The starting design is a 112-residue nanobody that, as modelled, lies across several strands and loops of its target, a ricin-type beta-trefoil lectin domain protein from Nonomuraea. All structures and outcomes here come from computation, and none was measured in an experiment.

Target sequence: MSRRAKIAKVALTATVLAALTPTAPALADSGYVIKNVSTLMCLTIGGDSSTRRMGNIARTWECQPGLQGYLWNRTARSQLASADFHGKLCIDAPKGPLVLVRRCGSDLKHQRLTFSTIKTNYGDWFLIKWTGLSPATCLNSNDKGQVFGSRCDPGSTNQNWTLGPRVRVGK

Starting nanobody: EVQLVESGGGLVQAGGSLRLSCVASGINASLIIAAWYRQPPGNERDWVATIGIDRIRYADSVKGRFTVSRDNAKNTLYLQMNSLEPEDTATYYCWDWYRNIWGQGTLVTVSS

In silico complex, binder last:
Amino acid sequence: MSRRAKIAKVALTATVLAALTPTAPALADSGYVIKNVSTLMCLTIGGDSSTRRMGNIARTWECQPGLQGYLWNRTARSQLASADFHGKLCIDAPKGPLVLVRRCGSDLKHQRLTFSTIKTNYGDWFLIKWTGLSPATCLNSNDKGQVFGSRCDPGSTNQNWTLGPRVRVGK
Amino acid sequence: EVQLVESGGGLVQAGGSLRLSCVASGINASLIIAAWYRQPPGNERDWVATIGIDRIRYADSVKGRFTVSRDNAKNTLYLQMNSLEPEDTATYYCWDWYRNIWGQGTLVTVSS
């Protein structure tokens, strides 16, 4: 009998979870900037760009280094959590038109997201989709800085996102 | 190992003009999406303009006075600054949007 099944199961599952785990807790004060391809703005916890005040909704604003609320990590439960709030606030699906930022929960289907890669001549872009919503719903943003869910359309650059390198909070 | 180098800063009278350059160098150094930021003395870094694949965005404070352009053959980003005001005094930085890397900056001083 081949050993492949035993090694593949243990190595693959553990490696994937371990890779996600060290990036978040080992770099607790770091995360990724998430950029909208169409608007050229960055995903943030809502606020006024001039005052950097925080709210409980998702927005996009001009990408500025060192701003609070701009850094994100994926949790082991596939949530998108704010590094600036120690992984305690997560992107949540809307009940109305706007995407909320709420306390990260363990059983909330509205907080689980997948990042599907879109290969382009300009690099990798991502479609960010809620796994637990029907119909299929993807993260979207517009020129007014509103962040909302819409039917997934990988061809819409308003639903295409890029990741920056990991950045330390306050840098 | 891409590096960004800004140049073209200096002293200019109010109402004058300057053109800043940002040259990307290194292996595969292309500026596909890039931005200009500025840091006034004693203040935080402010966004000025971003050039993407098919659009350009400007901060309201510079619209109509500043123009961003890119020369892909030279891996160079430009900022043409016209009708300069003393409030435009700052160190100007180039930012590679994709790679999240910064240049060292070039100082612009606008005197009244």
């Amino acid at each position: 009998m081949s050993r492949r099944a035993k090694i593949a199961k243990v190595a693959l599952t553990a490696t994937v979870l371990a890779a996600l785990t060290p990036t978040a807790p080992a770099l607790a004060d770091s995360g990724y900037v998430i950029k909208n391809v169409s608007t050229l703005m960055c995903l943030t916890i809502g606020g006024d760009s001039s005052t950097r005040r925080m709210g409980n909704i998702a927005r996009t604003w001009e990408c500025q280094p060192g701003l609070q609320g701009y850094l994100w990590n994926r949790t082991a439960r596939s949530q998108l959590a704010s590094a600036d709030f120690h992984g305690k606030l997560c992107i949540d699906a809307p009940k109305g038109p706007l995407v909320l930022v709420r306390r990260c929960g363990s059983d909330l289907k509205h907080q689980r997201l997948t990042f599907s890669t879109i290969k382009t001549n300009y690099g990798d872009w991502f479609l960010i989709k809620w796994t637990g919503l029907s119909p299929a719903t993807c993260l979207n943003s517009n020129d007014k800085g509103q962040v909302f869910g819409s039917r997934c359309d990988p061809g819409s650059t308003n639903q295409n996102w890029t990741l920056g390198p990991r950045v330390r909070v306050g840098k | 190992e891409v590096q960004l180098v800004e140049s073209g800063g200096g002293l200019v009278q109010a109402g004058g003009s300057l053109r800043l350059s940002c040259v990307a160098s290194g292996i595969n150094a292309s500026l596909i999406i890039a931005a200009w930021y500025r840091q006034p003395p004693g203040n935080e870094r402010d966004w000025v303009a971003t050039i993407g694949i098919d659009r350009i965005r400007y901060a309201d404070s510079v619209k109509g006075r500043f123009t961003v352009s890119r020369d892909n053959a030279k891996n160079t980003l430009y900022l043409q600054m016209n009708s300069l005001e003393p409030e435009d005094t700052a160190t100007y930085y180039c930012w590679d949007w994709y790679r999240n890397i910064w240049g060292q900056g070039t100082l612009v001083t606008v005197s009244s």

Residues are numbered sequentially along each chain, without an antibody numbering scheme. In the nanobody's CDR3 loop, Trp97 rests against the target's Lys35, Asn36, Leu40 and Thr162. In CDR2, Ile53 meets the target's Tyr122 and Trp125, while Arg55 forms a salt bridge with its Asp143. CDR1 adds nonpolar contacts, and framework residues lean on the target loop from Glu62 to Pro65. Each variant mutates the best design so far and is compared with it.

What happens when Arg57 goes to Lys in CDR2 and Arg99 to His in CDR3?

Result: Predicted affinity decreases sharply. Arg57 lies against the target's Met41, while Arg99 only grazes its Pro165. Lysine keeps the charge but lacks arginine's flat, hydrogen-bonding tip. The variant cannot be placed reliably, so either mutation could be responsible, and neither is kept.

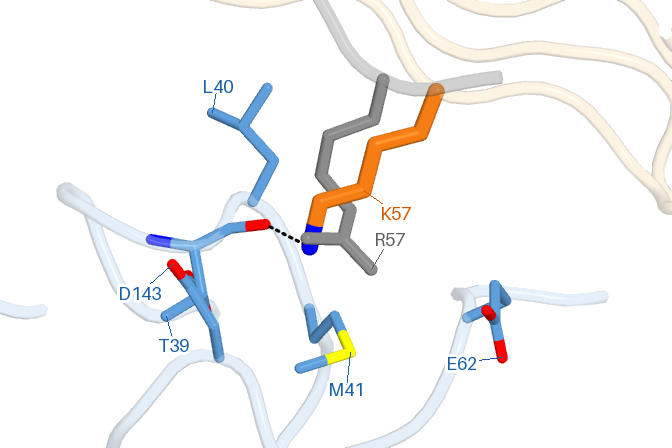
Arg57 to Lys near the target's Thr39, Met41 and Asp143, with the old side chain gray, the new one orange and target residues blue. The close-ups each come from a single predicted structure, whose polar contacts are dashed; the description keeps to bonds found in a majority of the models.

How does the design fare with Trp97 to His and Asn100 to Asp, both in CDR3?

Result: It ranks far worse. Trp97 covers the target's Lys35, Asn36, Leu40 and Thr162, and Asn100 touches its Pro165. A small, polar histidine may cover that patch poorly, but with paired mutations and no dependable pose, this is only a guess.

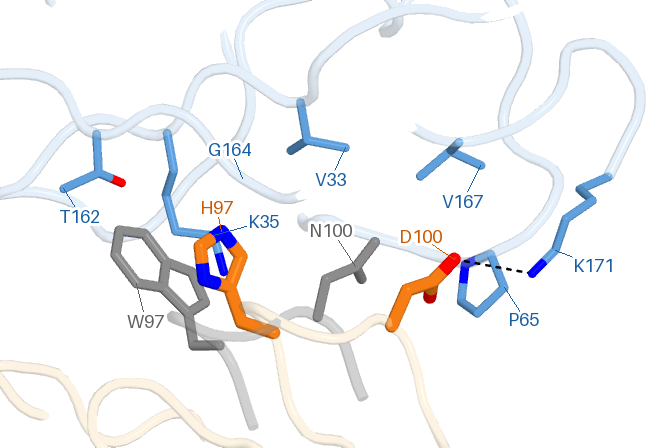
Trp97 to His and Asn100 to Asp, with the target's Lys35, Thr162 and Gly164.

What about Arg55 to His in CDR2, together with Arg99 to Tyr in CDR3?

Result: By the model, this variant is much less likely to bind. Arg55 hydrogen bonds to the target's Ser38 backbone and pairs with its Asp143. Histidine is shorter and mostly neutral, so it probably cannot do the same. The pose is uncertain, and Tyr99 may also contribute.

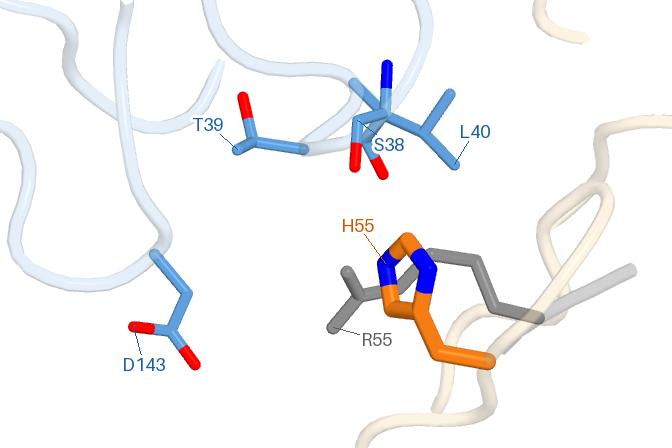
Arg55 to His beside the target's Ser38, Leu40 and Asp143.

What comes of changing the CDR3 neighbours Trp97 to Phe and Tyr98 to Met?

Result: The modelled interface improves greatly, making this the best design so far. Phe97 retains the backbone hydrogen bond to the target's Lys35 and all of tryptophan's partners, and adds Val37. Where Tyr98 touched only the target's Thr162, flexible Met98 also reaches Tyr122, Gly123 and Trp125. Both side chains seem to fit more closely, though this variant cannot divide the credit. Elsewhere, the nanobody's Asp54 gains a hydrogen bond to the target's Thr157, and its Ile33 replaces Ile32 against the target's Tyr122.

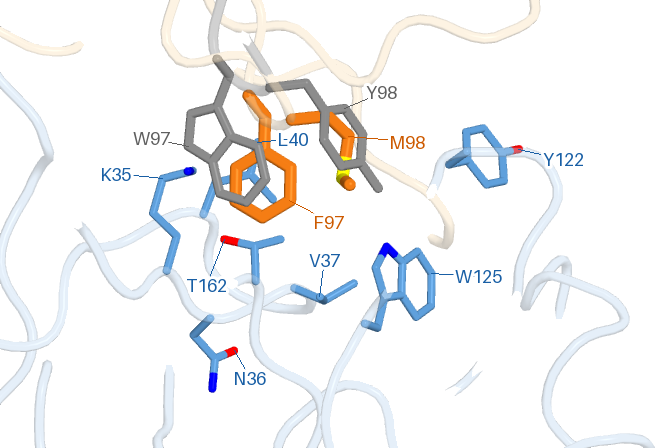
Trp97 to Phe and Tyr98 to Met among the target's Lys35, Val37, Tyr122, Trp125 and Thr162.

How does CDR2 respond to Asp54 to Phe and Arg57 to Phe?

Result: The variant ranks far worse. In the best design so far, Asp54 hydrogen bonds to the target's Thr157 and Arg57 to its Thr39 backbone. Phenylalanine side chains can make neither bond, a plausible reason why no convincing pose emerges.

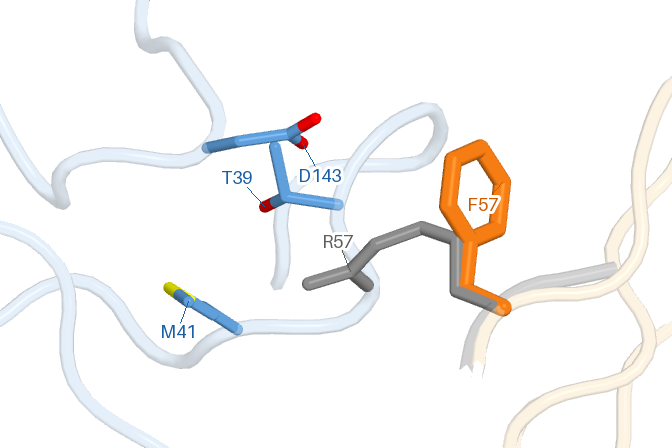
Arg57 to Phe, laid onto the earlier design's pose, near the target's Thr39, Met41 and Asp143.

What follows from Asp54 to Pro in CDR2 with Phe97 to Leu in CDR3?

Result: Predicted affinity falls steeply. Proline removes the side chain that bonds to the target's Thr157 and restricts the loop's backbone. Leucine stays nonpolar but offers no flat ring to the surface around the target's Lys35 and Leu40. Either could matter, and the pose is too uncertain to tell.

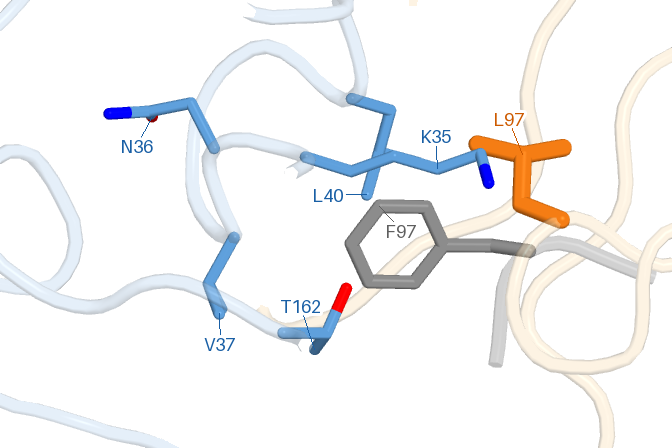
Phe97 to Leu against the target's Lys35, Asn36, Val37, Leu40 and Thr162.

Where do Ile53 to Glu in CDR2 and Asn100 to His in CDR3 leave the design?

Result: The modelled interface deteriorates badly. Ile53 sits against the target's Tyr122 and Trp125, but Glu53 keeps only Tyr122, perhaps because a charge suits that aromatic surface poorly. His100 adds the target's Pro65 and Val167 to the existing Pro165 contact. However, the whole nanobody shifts, and its Asp54 and Arg55 lose hydrogen bonds to the target's Thr157 and Ser38.

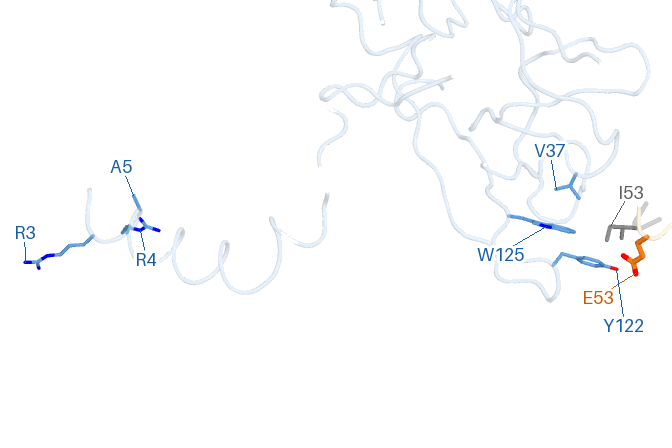
Ile53 to Glu near the target's Val37, Tyr122 and Trp125.

What does Arg57 to Tyr do on its own in CDR2?

Result: The design becomes much less likely to bind, by the model, and has no trustworthy pose. Arg57 donates a hydrogen bond to the target's Thr39 backbone, which a rigid tyrosine may be unable to reach. Since the lysine and phenylalanine variants also fared badly, albeit with companion mutations, arginine's particular shape may matter as well as its charge.

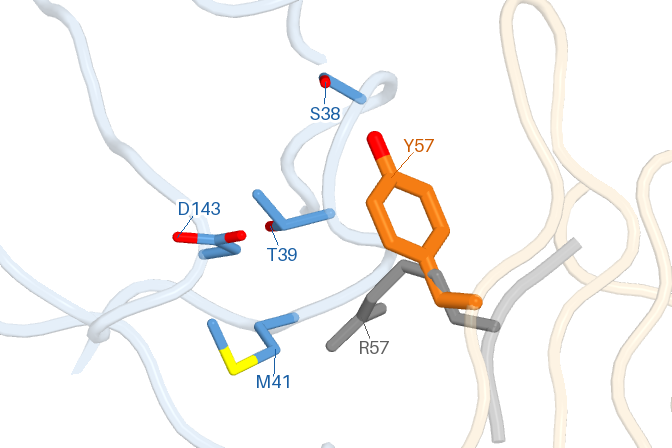
Arg57 to Tyr with the target's Ser38, Thr39, Met41 and Asp143.

And Asp54 to Asn, which swaps an acid for an amide in CDR2?

Result: Predicted affinity decreases greatly. Asn54 makes no lasting target contact, so the bond to the target's Thr157 is gone. The nanobody's Ile33 also leaves the target's Tyr122, and a new salt bridge from its Arg57 to the target's Glu62 does not compensate. The two side chains are nearly the same size, suggesting that the charged carboxylate is the better hydrogen bond acceptor here.

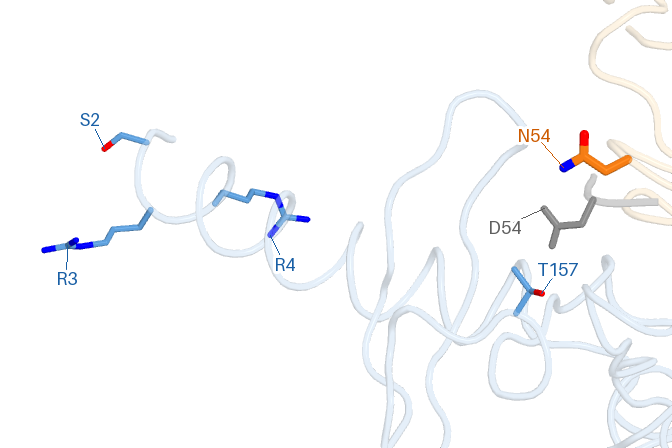
Asp54 to Asn near the target's Arg3, Arg4 and Thr157.

How does Asn100 to Asp fare alone in CDR3?

Result: It ranks better and becomes the best design so far. Asp100 keeps asparagine's contact with the target's Pro165 and adds a salt bridge to its Lys35, although the nanobody's Arg45 slips off the target's Pro65. Pairing opposite charges is the likely gain. The same mutation appeared earlier alongside His97, which now looks the likelier cause of that loss.

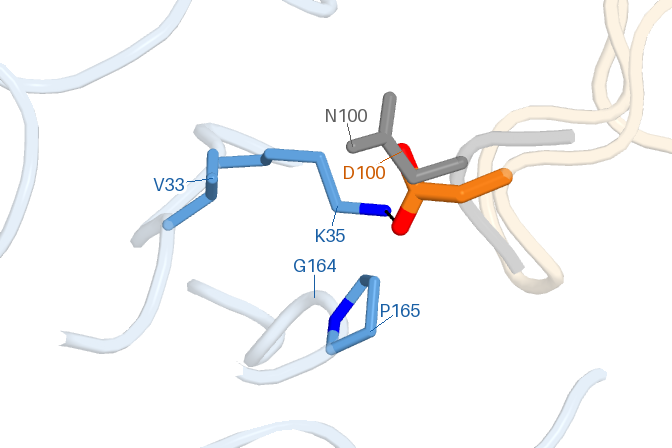
Asn100 to Asp beside the target's Lys35, Gly164 and Pro165.

What if CDR3 regains its original residue, with Phe97 to Trp?

Result: The modelled interface deteriorates markedly. Trp97 still touches the target's Lys35, Leu40 and Thr162, but loses Asn36, Val37 and the backbone hydrogen bond to Lys35. The nanobody's Ile33 and Asp54 lose their contacts too. With Met98 and Asp100 in place, the larger ring appears to fit less well, so phenylalanine matters in its own right.

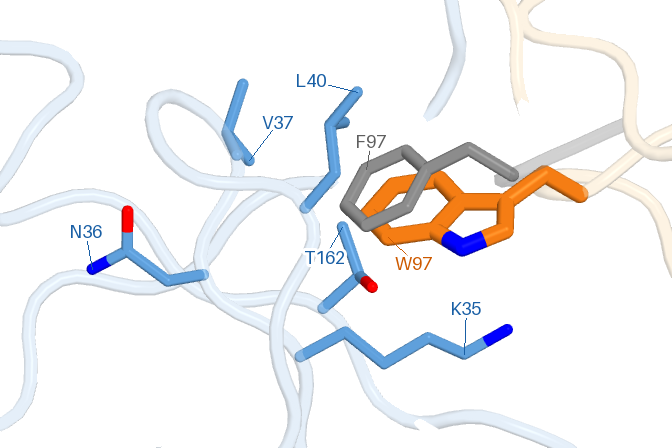
Phe97 to Trp among the target's Lys35, Asn36, Val37, Leu40 and Thr162.

What is the effect of Arg55 to Ser in CDR2?

Result: This variant ranks worse. Arg55 hydrogen bonds to the backbone and side chain of the target's Ser38 and pairs with its Asp143, whereas Ser55 holds no persistent contact. Serine is presumably too short, and it has no charge. In the framework, Trp47 gains a backbone hydrogen bond to the target's Glu62, while Tyr37 loses its bond to the target's Cys63.

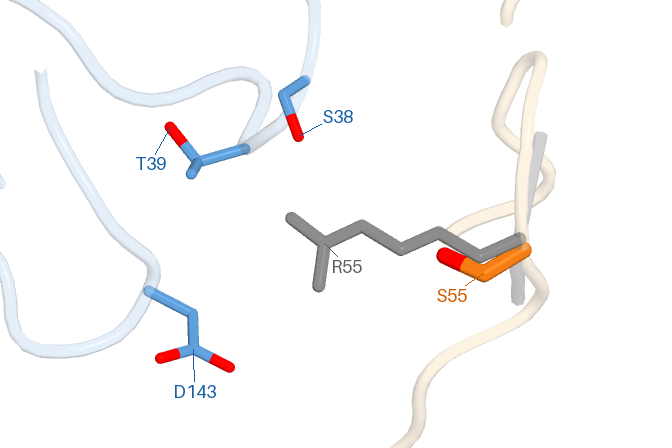
Arg55 to Ser facing the target's Ser38, Thr39 and Asp143.

How does CDR3 take Asp100 to Tyr?

Result: Predicted affinity drops heavily, and the model finds no reliable placement. Tyrosine cannot form aspartate's salt bridge with the target's Lys35. Neutral asparagine was tolerated here, though, so the ring's bulk beside the target's Pro165 may be a further problem.

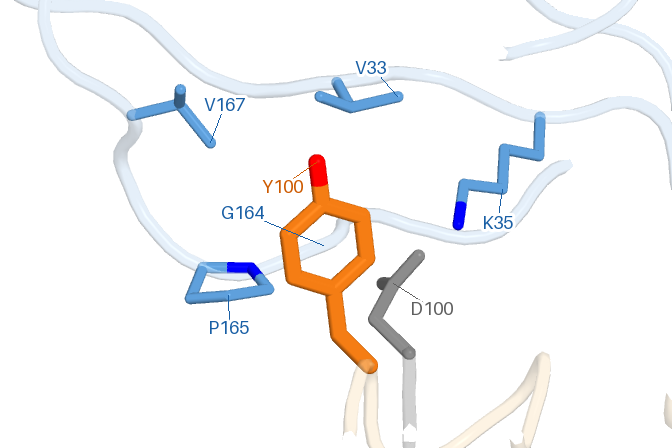
Asp100 to Tyr near the target's Lys35, Pro165 and Val167.

What does Ile53 to Phe bring to CDR2?

Result: The ranking is essentially unchanged, and Ile53 stays. Phe53 keeps the contacts with the target's Tyr122 and Trp125 and adds Thr157, while the nanobody's Asp100 sits less closely against the target's Lys35. This aromatic patch seems to accept either nonpolar shape.

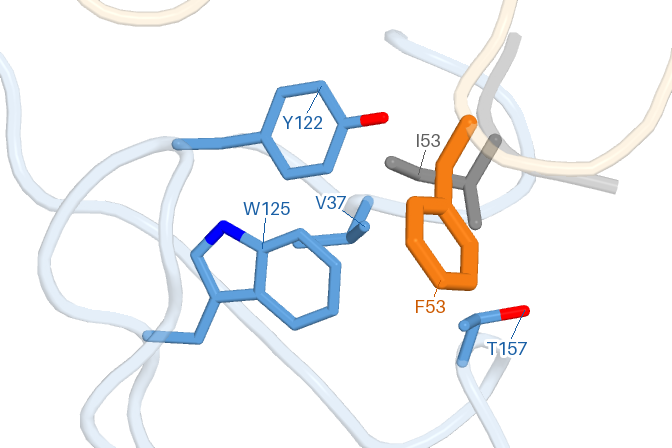
Ile53 to Phe with the target's Tyr122, Trp125 and Thr157.

What happens with Ile32 to Leu in CDR1 and Thr50 to Gln in CDR2?

Result: By the model, the variant is more likely to bind, and it is now the best design so far. Neither Ile32 nor Leu32 stays in touch with the target. Gln50 retains threonine's contact with the target's Leu40, and its longer side chain reaches the Ser38 backbone for a hydrogen bond, while the nanobody's Trp95 loses touch with Leu40. The new bond is the visible explanation, but an indirect effect of Leu32 cannot be excluded.

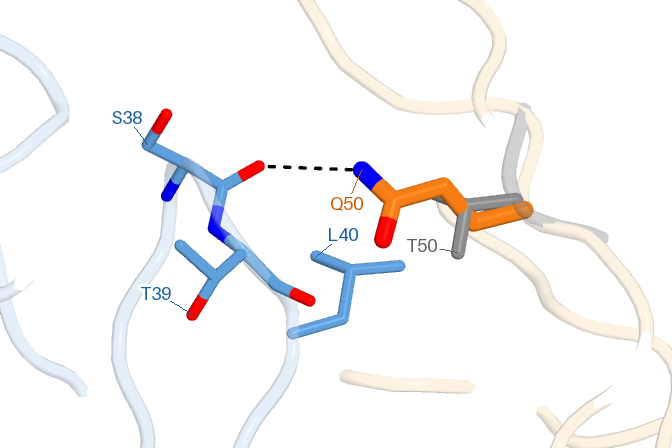
Thr50 to Gln beside the target's Ser38, Thr39 and Leu40.

What about Leu31 to Phe in CDR1 combined with Arg55 to Tyr in CDR2?

Result: The design ranks far worse, with no credible pose. Leu31 rests on the target's Asn121, and Arg55 links its Ser38 and Asp143. Tyrosine, like histidine and serine, lacks arginine's firm positive charge, which may explain part of the loss. Phe31's share is unknown.

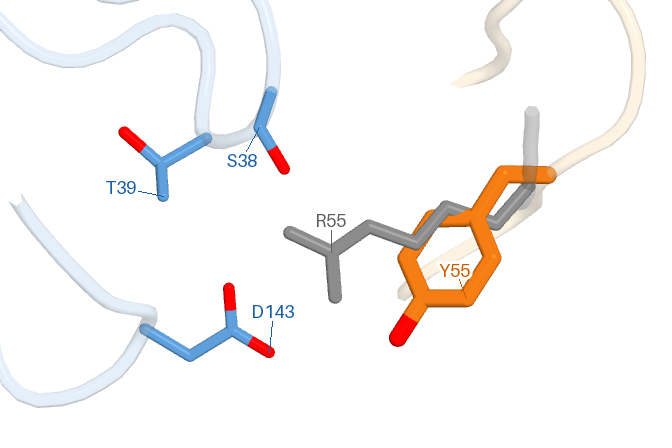
Arg55 to Tyr, laid onto the earlier design's pose, with the target's Ser38, Thr39 and Asp143.

How do Met98 to Phe and Asp100 to Asn play out in CDR3?

Result: Predicted affinity decreases. Phe98 keeps the target's Trp125 and Thr162 but loses Gly123, and Asn100 keeps Pro165 but gives up the salt bridge to Lys35. The nanobody's Gln50 also moves its hydrogen bond from the target's Ser38 to Thr39. Undoing the favorable Asp100 mutation could account for the decline, so Phe98 cannot be judged separately.

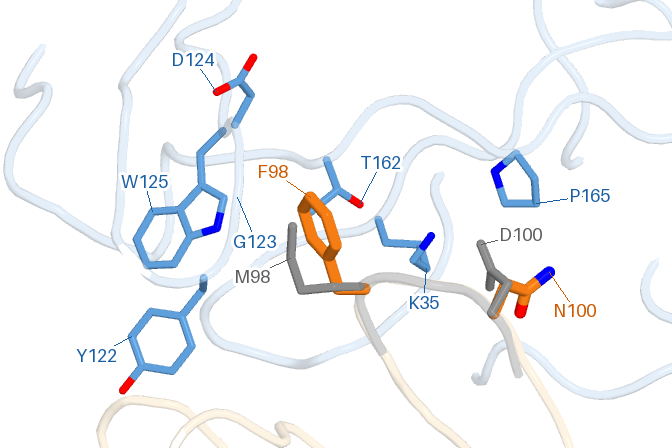
Met98 to Phe and Asp100 to Asn among the target's Lys35, Gly123, Trp125, Thr162 and Pro165.

What does Trp95 to Phe do at the base of CDR3?

Result: The modelled interface deteriorates severely, and the nanobody's position becomes uncertain. Trp95 spans the target's Lys35 and Cys63, a gap that phenylalanine may be too small to fill. The swap favored at position 97 does not transfer to this site.

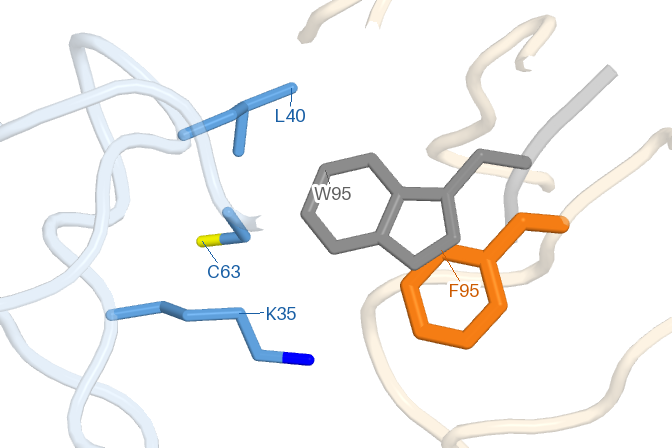
Trp95 to Phe near the target's Lys35, Leu40 and Cys63.

The best design overall carries Ile32 to Leu, Thr50 to Gln, Trp97 to Phe, Tyr98 to Met and Asn100 to Asp. It ranks far better than the start, and the model is confident in its interface.

Final nanobody: EVQLVESGGGLVQAGGSLRLSCVASGINASLLIAAWYRQPPGNERDWVAQIGIDRIRYADSVKGRFTVSRDNAKNTLYLQMNSLEPEDTATYYCWDFMRDIWGQGTLVTVSS

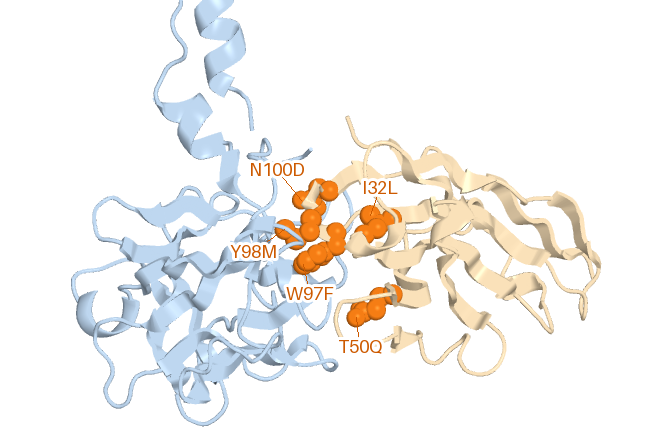
The whole final complex, with the target pale blue, the nanobody pale orange and the side chains that differ from the start as orange spheres.

For this target, the predictions favor a CDR3 fitted around the target's Lys35: a large tryptophan at binder position 95, a smaller phenylalanine at 97 and a negatively charged aspartate at 100. The target's Trp125 and its neighbours suit nonpolar partners, with isoleucine or phenylalanine at binder position 53 and methionine at 98, though methionine was never tested alone.

In CDR2, the predictions favor long hydrogen bond donors facing the target's Ser38 and Thr39: Arg55 and Arg57, which both pair with its Asp143 in the final model, and probably Gln50. The binder's Asp54 supplies an acceptor for the target's Thr157. The changes to avoid, by the model, are removing these charges, putting aromatic rings in place of the polar anchors, resizing the rings at 95 and 97, and possibly placing a charge at 53.